The target was a DNA-binding pseudobarrel domain-containing protein from Helianthus annuus.

Target sequence: MNKADEVILSIPSDVACKLWGVDKAPTNVMIHTDDGQIFNVWLTESKGNFFFFQGWSDATQHLRPSKGCLAVFNPLDCITFKVTYFLDGVSGSSFWTYLLRTSSHFYVIPEVIMPKTFNTSIDVISTIMIENKTFHIMIEMADGKFGFTVGIDVIVRLLQLEPGCFLIFTKYFGNYFNLKFFGKNDVEKNFFDVDVDVPSVAPIDALHEIYEEPHGPVHWFSRMAGTDFMLPDRVSEMAKLDLGLEI

Starting minibinder sequence: SIFEFFLEEFGKYDKDDYEPKVFSLDKEVSEDSKELIDLLNSMSIDEILDFIENNPEIKVLLSFTDKDGDLYLAFERRGKTFLLRLRKKR

Here is the predicted structure of the unmutated complex.
Amino acid sequence: MNKADEVILSIPSDVACKLWGVDKAPTNVMIHTDDGQIFNVWLTESKGNFFFFQGWSDATQHLRPSKGCLAVFNPLDCITFKVTYFLDGVSGSSFWTYLLRTSSHFYVIPEVIMPKTFNTSIDVISTIMIENKTFHIMIEMADGKFGFTVGIDVIVRLLQLEPGCFLIFTKYFGNYFNLKFFGKNDVEKNFFDVDVDVPSVAPIDALHEIYEEPHGPVHWFSRMAGTDFMLPDRVSEMAKLDLGLEI
Amino acid sequence: SIFEFFLEEFGKYDKDDYEPKVFSLDKEVSEDSKELIDLLNSMSIDEILDFIENNPEIKVLLSFTDKDGDLYLAFERRGKTFLLRLRKKR
């Protein structure tokens, strides 16, 4: 496993293009944490790619991430990002999981979010909100844990997701969930990014409906601590070297 | 079940306001699937729903609605996935 010596965090090109592709990118941005702190972070550009640079180390030291924790960035506007940090796969009422190569996997709902005492019924109908669509799929119990099964597989096919993507669920009161999908490029996917390939017998208005959906705002993106950005101890070590060397 | 939930929710609407259509979600459509699609698309809403309810080979997978109020039901038969759309008439 490689050492994480980076003092920077890359911004996915799809996100940067949507934020700054028409206008000049700002010199710096603001990063808001869940506990209300605000960090001023300088941007740097290399070959058309953008990076959080100076000031990012202060935000990572505040967040105190451990290796393998997920940081999810919500671009609120062209100069402001909100970061949510998942510890042990959970952040508040939200959890994330990988979409594996087979669709037969049981997508476990963490017990802290849906305890086994929540509902004694074996099968539960959930309401899952994705953008402007509402889905109803089954929650099942296996080995004392609640989880999603076959319904998620259909949604994956409708969105044309590949293995290696990951999912973020947010639970509300009752059996209501919001679901976001993140592609292999760590950028949020939605129905605007995926044309539903309607069969040749489909009416023209179905195709028109899909193409006419308004483009969403700027997509969320994710970064993995210890892989995609440097942990606090490594940032202090890089500052001591003052060379910017990659190891 | 998802199907029972869908029937209860759709039962709140006037069927005369809706037009059915069945599609395949599979990229390549087998002749068996084409025959099923053609059969179901020749039926009324009630006939399609009865077919789904009474066919033991059919497994209902999910339902959803879109922003225009159209209702969708995804089902599987013989390893192939189909979508029933109930579109609200203009």

All structures and binding outcomes here are computed predictions, with no measurements behind them.

Candidate 1 introduced D70N in strand 3 of the binder, where the aspartate had no consistent target contact. Next to the starting design, the D70N variant was predicted to bind better. N70 made no lasting contact either, so the contacts did not explain the gain, although removing a negative charge may have helped. This variant became the current lead.

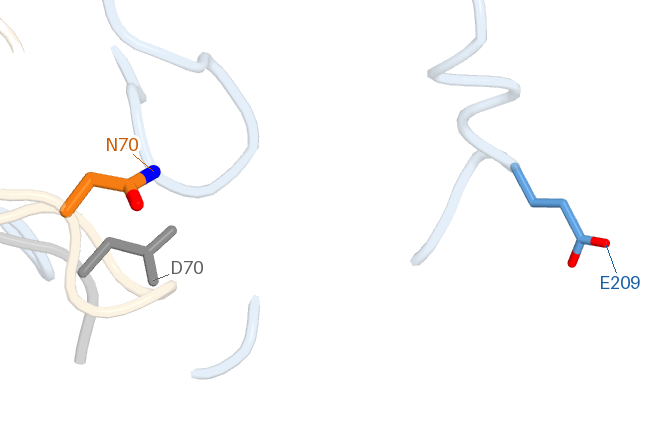
D70N, with the old side chain in gray, the new one in orange and target E209 in blue. Only one of the repeated predictions is pictured each time, with dashes for its possible hydrogen bonds; the discussion ignores those that don't recur across predictions.

Candidate 2 placed L83E in strand 4, at a leucine with no stable target contact. Carrying L83E, the binder was predicted to bind far worse than the current lead. No reliable bound structure emerged. The charge may have been poorly tolerated in a nonpolar environment, and L83 was kept.

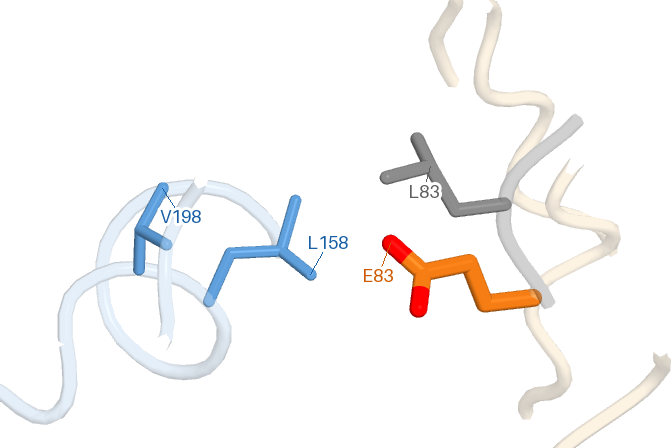
L83E, shown with target L158 and V198.

Candidate 3 combined I2W/T65H. I2, in helix 1, had rested against target I125, H136, I137 and M138, while T65, in strand 2, grazed target T134. For this variant, the modelled binding was far weaker, and the complex could not be placed with confidence. Tryptophan may have been too bulky for the isoleucine's site, but the two effects could not be separated. Both mutations were dropped.

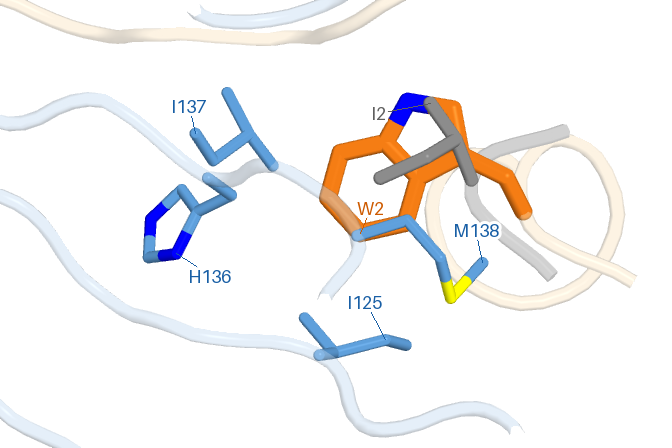
I2W, shown with target I125, H136, I137 and M138.

Candidate 4 made L61F in strand 2, where the leucine lay against target V150 and V154. Compared with the current lead, the variant was predicted to bind worse. F61 kept those partners and reached target G151, but the binder shifted. Despite new contacts elsewhere, binder L25 left target L158, and binder D26 and T81 lost their polar links to target R157. The ring probably fitted only by displacing the binder, so L61 stayed.

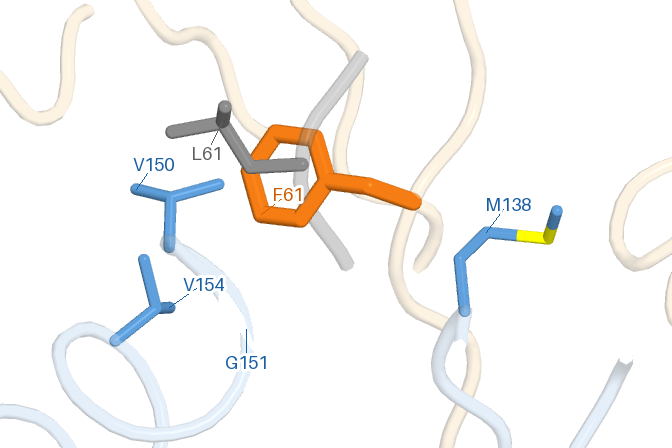
L61F, shown with target M138, V150, G151 and V154.

Candidate 5 carried D26Q/L83K. The binder's loop residue D26 had formed a salt bridge with target R157, whereas L83 had no regular partner. With these mutations, the binder was expected to bind far worse than the current lead, and it found no dependable pose. Losing the bridge could have contributed, as could a charge at position 83, echoing L83E. Neither was retained.

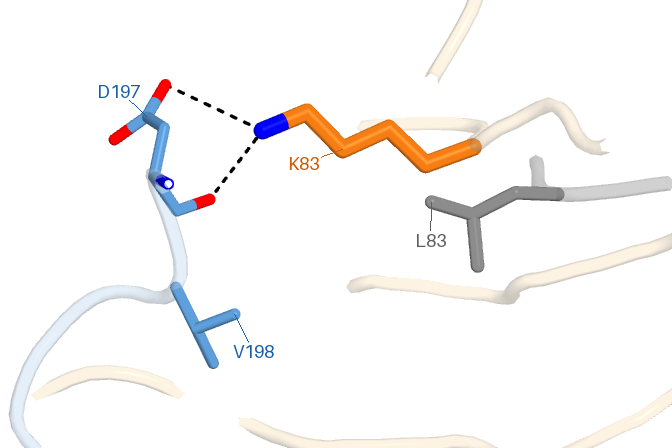
L83K, shown with target D197 and V198.

Candidate 6 changed strand 2 with L62M/S63Y. L62 had contacted target F135, I137 and V154, and S63 shared a backbone hydrogen bond with target H136. For this variant, the predicted binding was far stronger. M62 kept the leucine's partners and added target G151, while Y63 preserved the backbone bond and laid its side chain against H136. Binder F5 lost H136, but binder K67 gained a backbone bond to target N132, and binder A74 met target V154. Flexible methionine may have fitted the hydrophobic patch more closely while tyrosine covered the histidine, though this candidate could not apportion the credit. Both mutations joined D70N in the current lead.

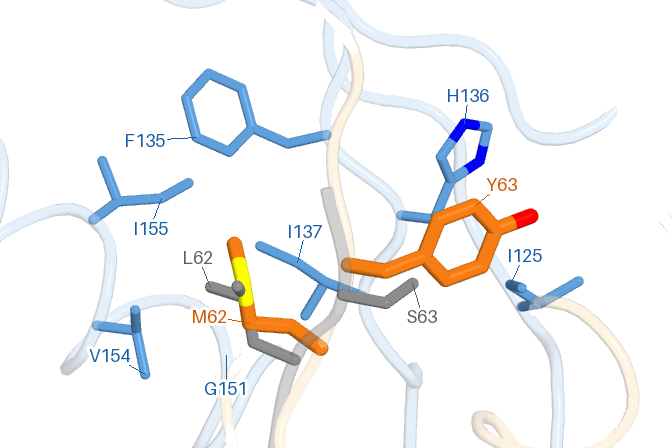
L62M/S63Y, shown with target I125, F135, H136, I137, G151, V154 and I155.

Candidate 7 applied M62S to the methionine lying against target F135, I137, G151 and V154. Next to the current lead, the variant was computed to bind far worse. S62 only brushed the target, and the backbone bond between binder K67 and target N132 disappeared. A small polar side chain presumably left the hydrophobic patch unfilled. M62 was kept.

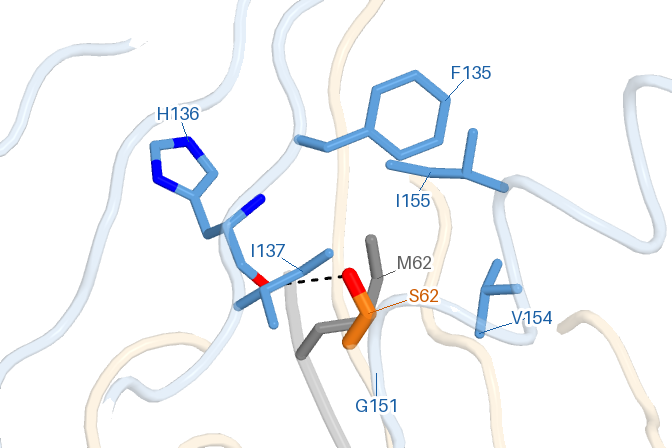
M62S, shown with target F135, H136, I137, G151, V154 and I155.

Candidate 8 combined Y63K/R85N. Y63 had engaged target H136 through both backbone and ring, while R85, in strand 4, had no persistent contact. Carrying the pair, the binder was predicted to bind far worse than the current lead. There was no trustworthy complex to inspect. Loss of the ring was a plausible cause, but R85N might also have mattered, and both were discarded.

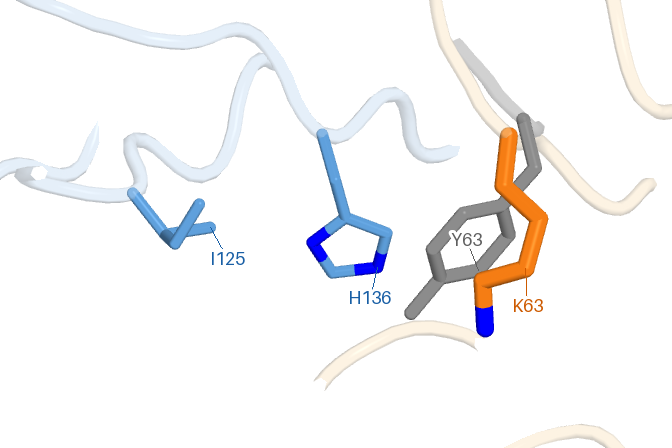
Y63K, shown with target I125 and H136.

Candidate 9 made F23M in strand 1, where the phenylalanine then had no steady partner on the target. For the F23M variant, predicted binding was about the same. M23 also lacked a partner, suggesting that either nonpolar side chain served in this pose. The current lead was unchanged.

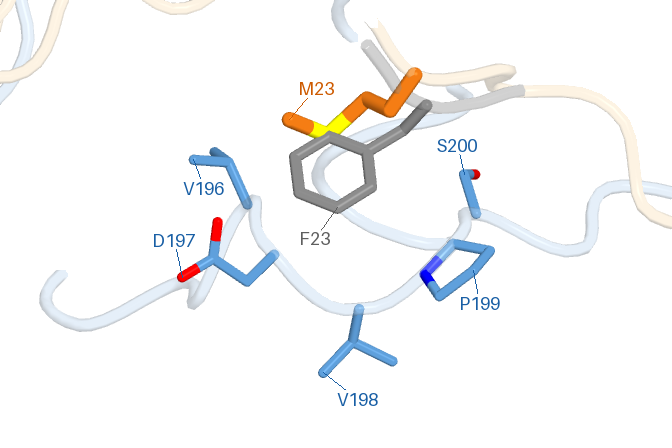
F23M, shown with target residues V196 through S200.

Candidate 10 introduced L83W, at a leucine that still made no consistent target contact. Relative to the current lead, the variant was predicted to bind better. W83 reached V154 and L158 on a target helix. Binder V29 and I37 met target V201, and binder R85 formed a salt bridge with target D205. In exchange, binder D26, F64 and A74 lost target R157, L158 and V154, respectively. The large indole probably spanned a gap to a nonpolar surface, which would also fit the poor results of the variants charged here. L83W was carried forward.

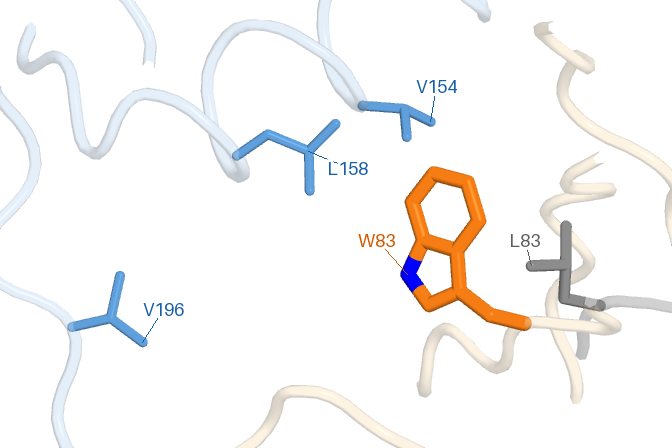
L83W, shown with target V154, L158 and V196.

Candidate 11 placed S24L in a binder loop, where the serine skimmed target P199, V201 and A202. With S24L, the binder was expected to bind worse than the current lead. L24 found no stable contact and the pose moved. Binder L25 and D26 picked up target R157, but binder K21, F23 and K27 lost target P203, A206 and D197, respectively. Leucine may have been too large to sit beside this target loop, and S24 remained.

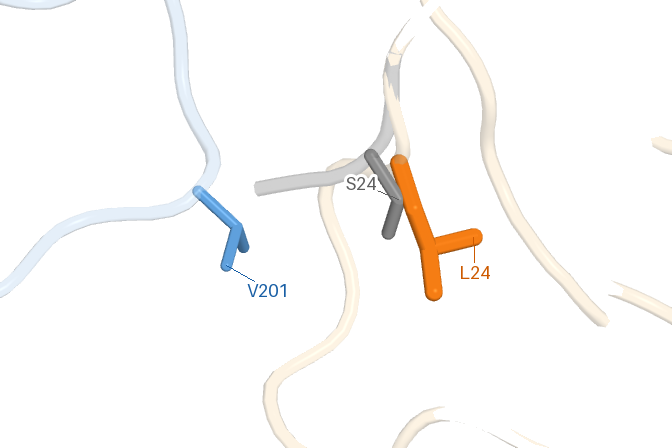
S24L, shown with target V201 and the old binder laid onto the new pose.

Candidate 12 carried D26G/F64V. D26 now only grazed target P199 and S200, whereas F64, in strand 2, nestled against target K133, F135 and I210. For this variant, the modelled binding was weaker. V64 retained only F135, and G26 had no lasting contact. Binder T65 gained a hydrogen bond to target H136, but binder F23 lost target A202, and binder V29 and I37 lost target V201. Valine's shorter reach was a likely cause, although glycine could also have loosened the loop. Neither was adopted.

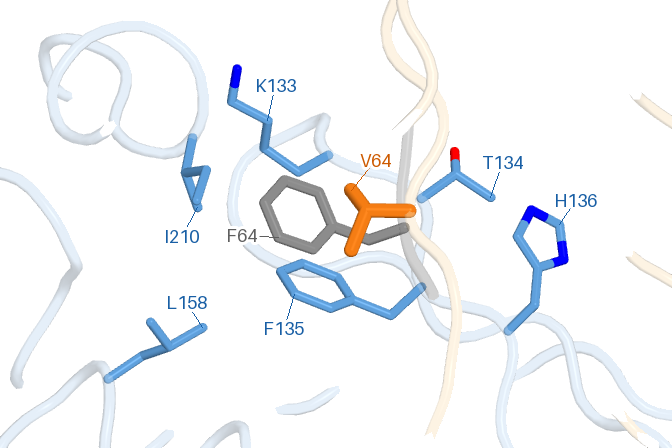
F64V, shown with target K133, T134, F135, H136, L158 and I210.

Candidate 13 made K67Y at a loop lysine that leaned on target N132 and shared a backbone hydrogen bond with it. Next to the current lead, the variant was predicted to bind about equally well. Y67 still touched N132 but without the bond, and binder R85 gained contact with target A206. These changes may have offset each other, and K67 stayed.

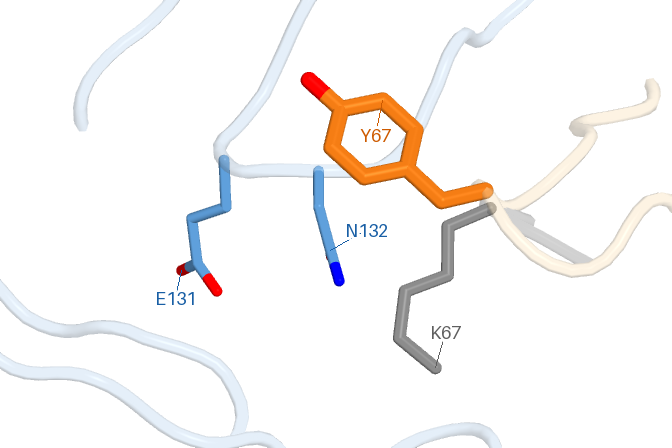
K67Y, shown with target E131 and N132.

Candidate 14 applied D26Y to the aspartate in light contact with target P199 and S200. Carrying D26Y, the binder was expected to bind much like the current lead. Y26 merely brushed P199, and binder R85 again met target A206. Position 26 seemed too peripheral in this pose for a ring to help, and the mutation was not kept.

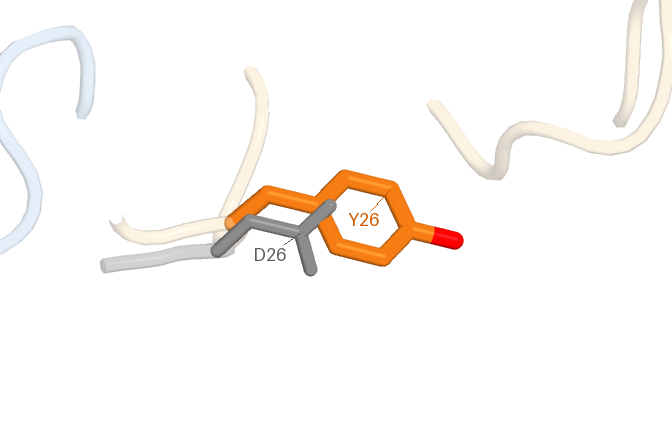
D26Y, with no target residue close enough to be drawn.

Candidate 15 introduced Y63Q at the tyrosine whose ring and backbone both engaged target H136. For the Y63Q variant, the computed binding was weaker. Q63 preserved both kinds of contact, but binder L61 lost target V150 and binder M62 lost target I155. The aromatic ring may have helped seat the neighbouring stretch of strand 2, and Y63 was retained.

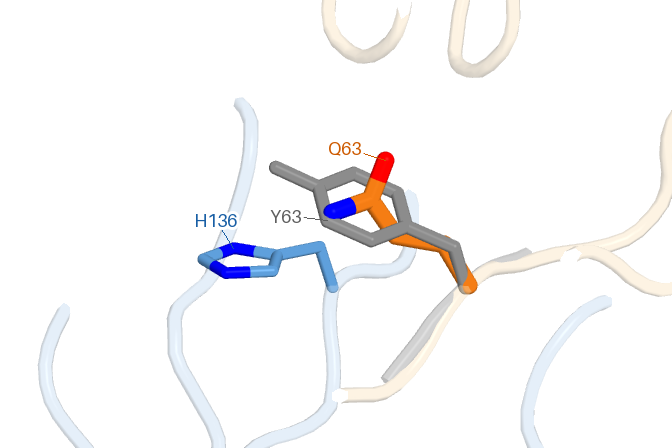
Y63Q, shown with target H136.

The best design overall was candidate 10, carrying L62M/S63Y/D70N/L83W. It was predicted to bind far better than the starting design, with a confidently modelled interface.

Final sequence: SIFEFFLEEFGKYDKDDYEPKVFSLDKEVSEDSKELIDLLNSMSIDEILDFIENNPEIKVLMYFTDKDGNLYLAFERRGKTFWLRLRKKR

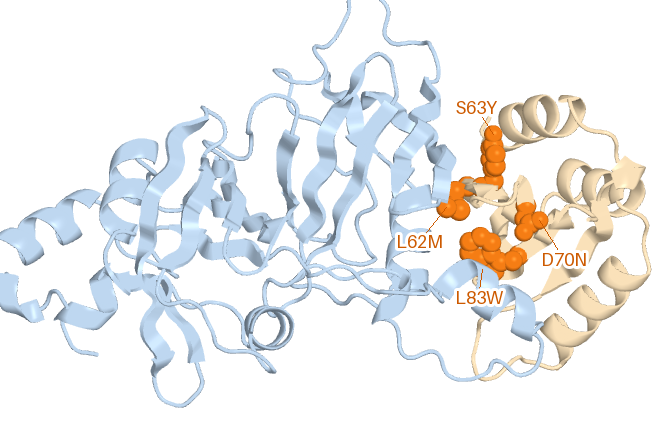
The final complex, with the target in pale blue, the binder in pale orange and the side chains of L62M/S63Y/D70N/L83W as orange spheres.

The predictions favored a binder whose strand 2 and following loop paired with the target backbone, through binder Y63, T65 and K67 opposite target H136, T134 and N132. Along that strand, they preferred leucine over phenylalanine at 61, a long nonpolar side chain at 62 between target F135 and V154, and an aromatic ring at 63 and probably 64. Tryptophan at binder position 83 covered target V154 and L158, and neutral asparagine was preferred to aspartate at 70. Binder I2 lay against target I125 and I137, and binder R85 and R87 formed salt bridges with target D205 and E209, though none of these was tested alone. Binder positions 23, 26 and 67 tolerated the single mutations tried. The predictions argued against a small polar residue at 62, charge at 83, and extra bulk at 24, 61 and possibly 2.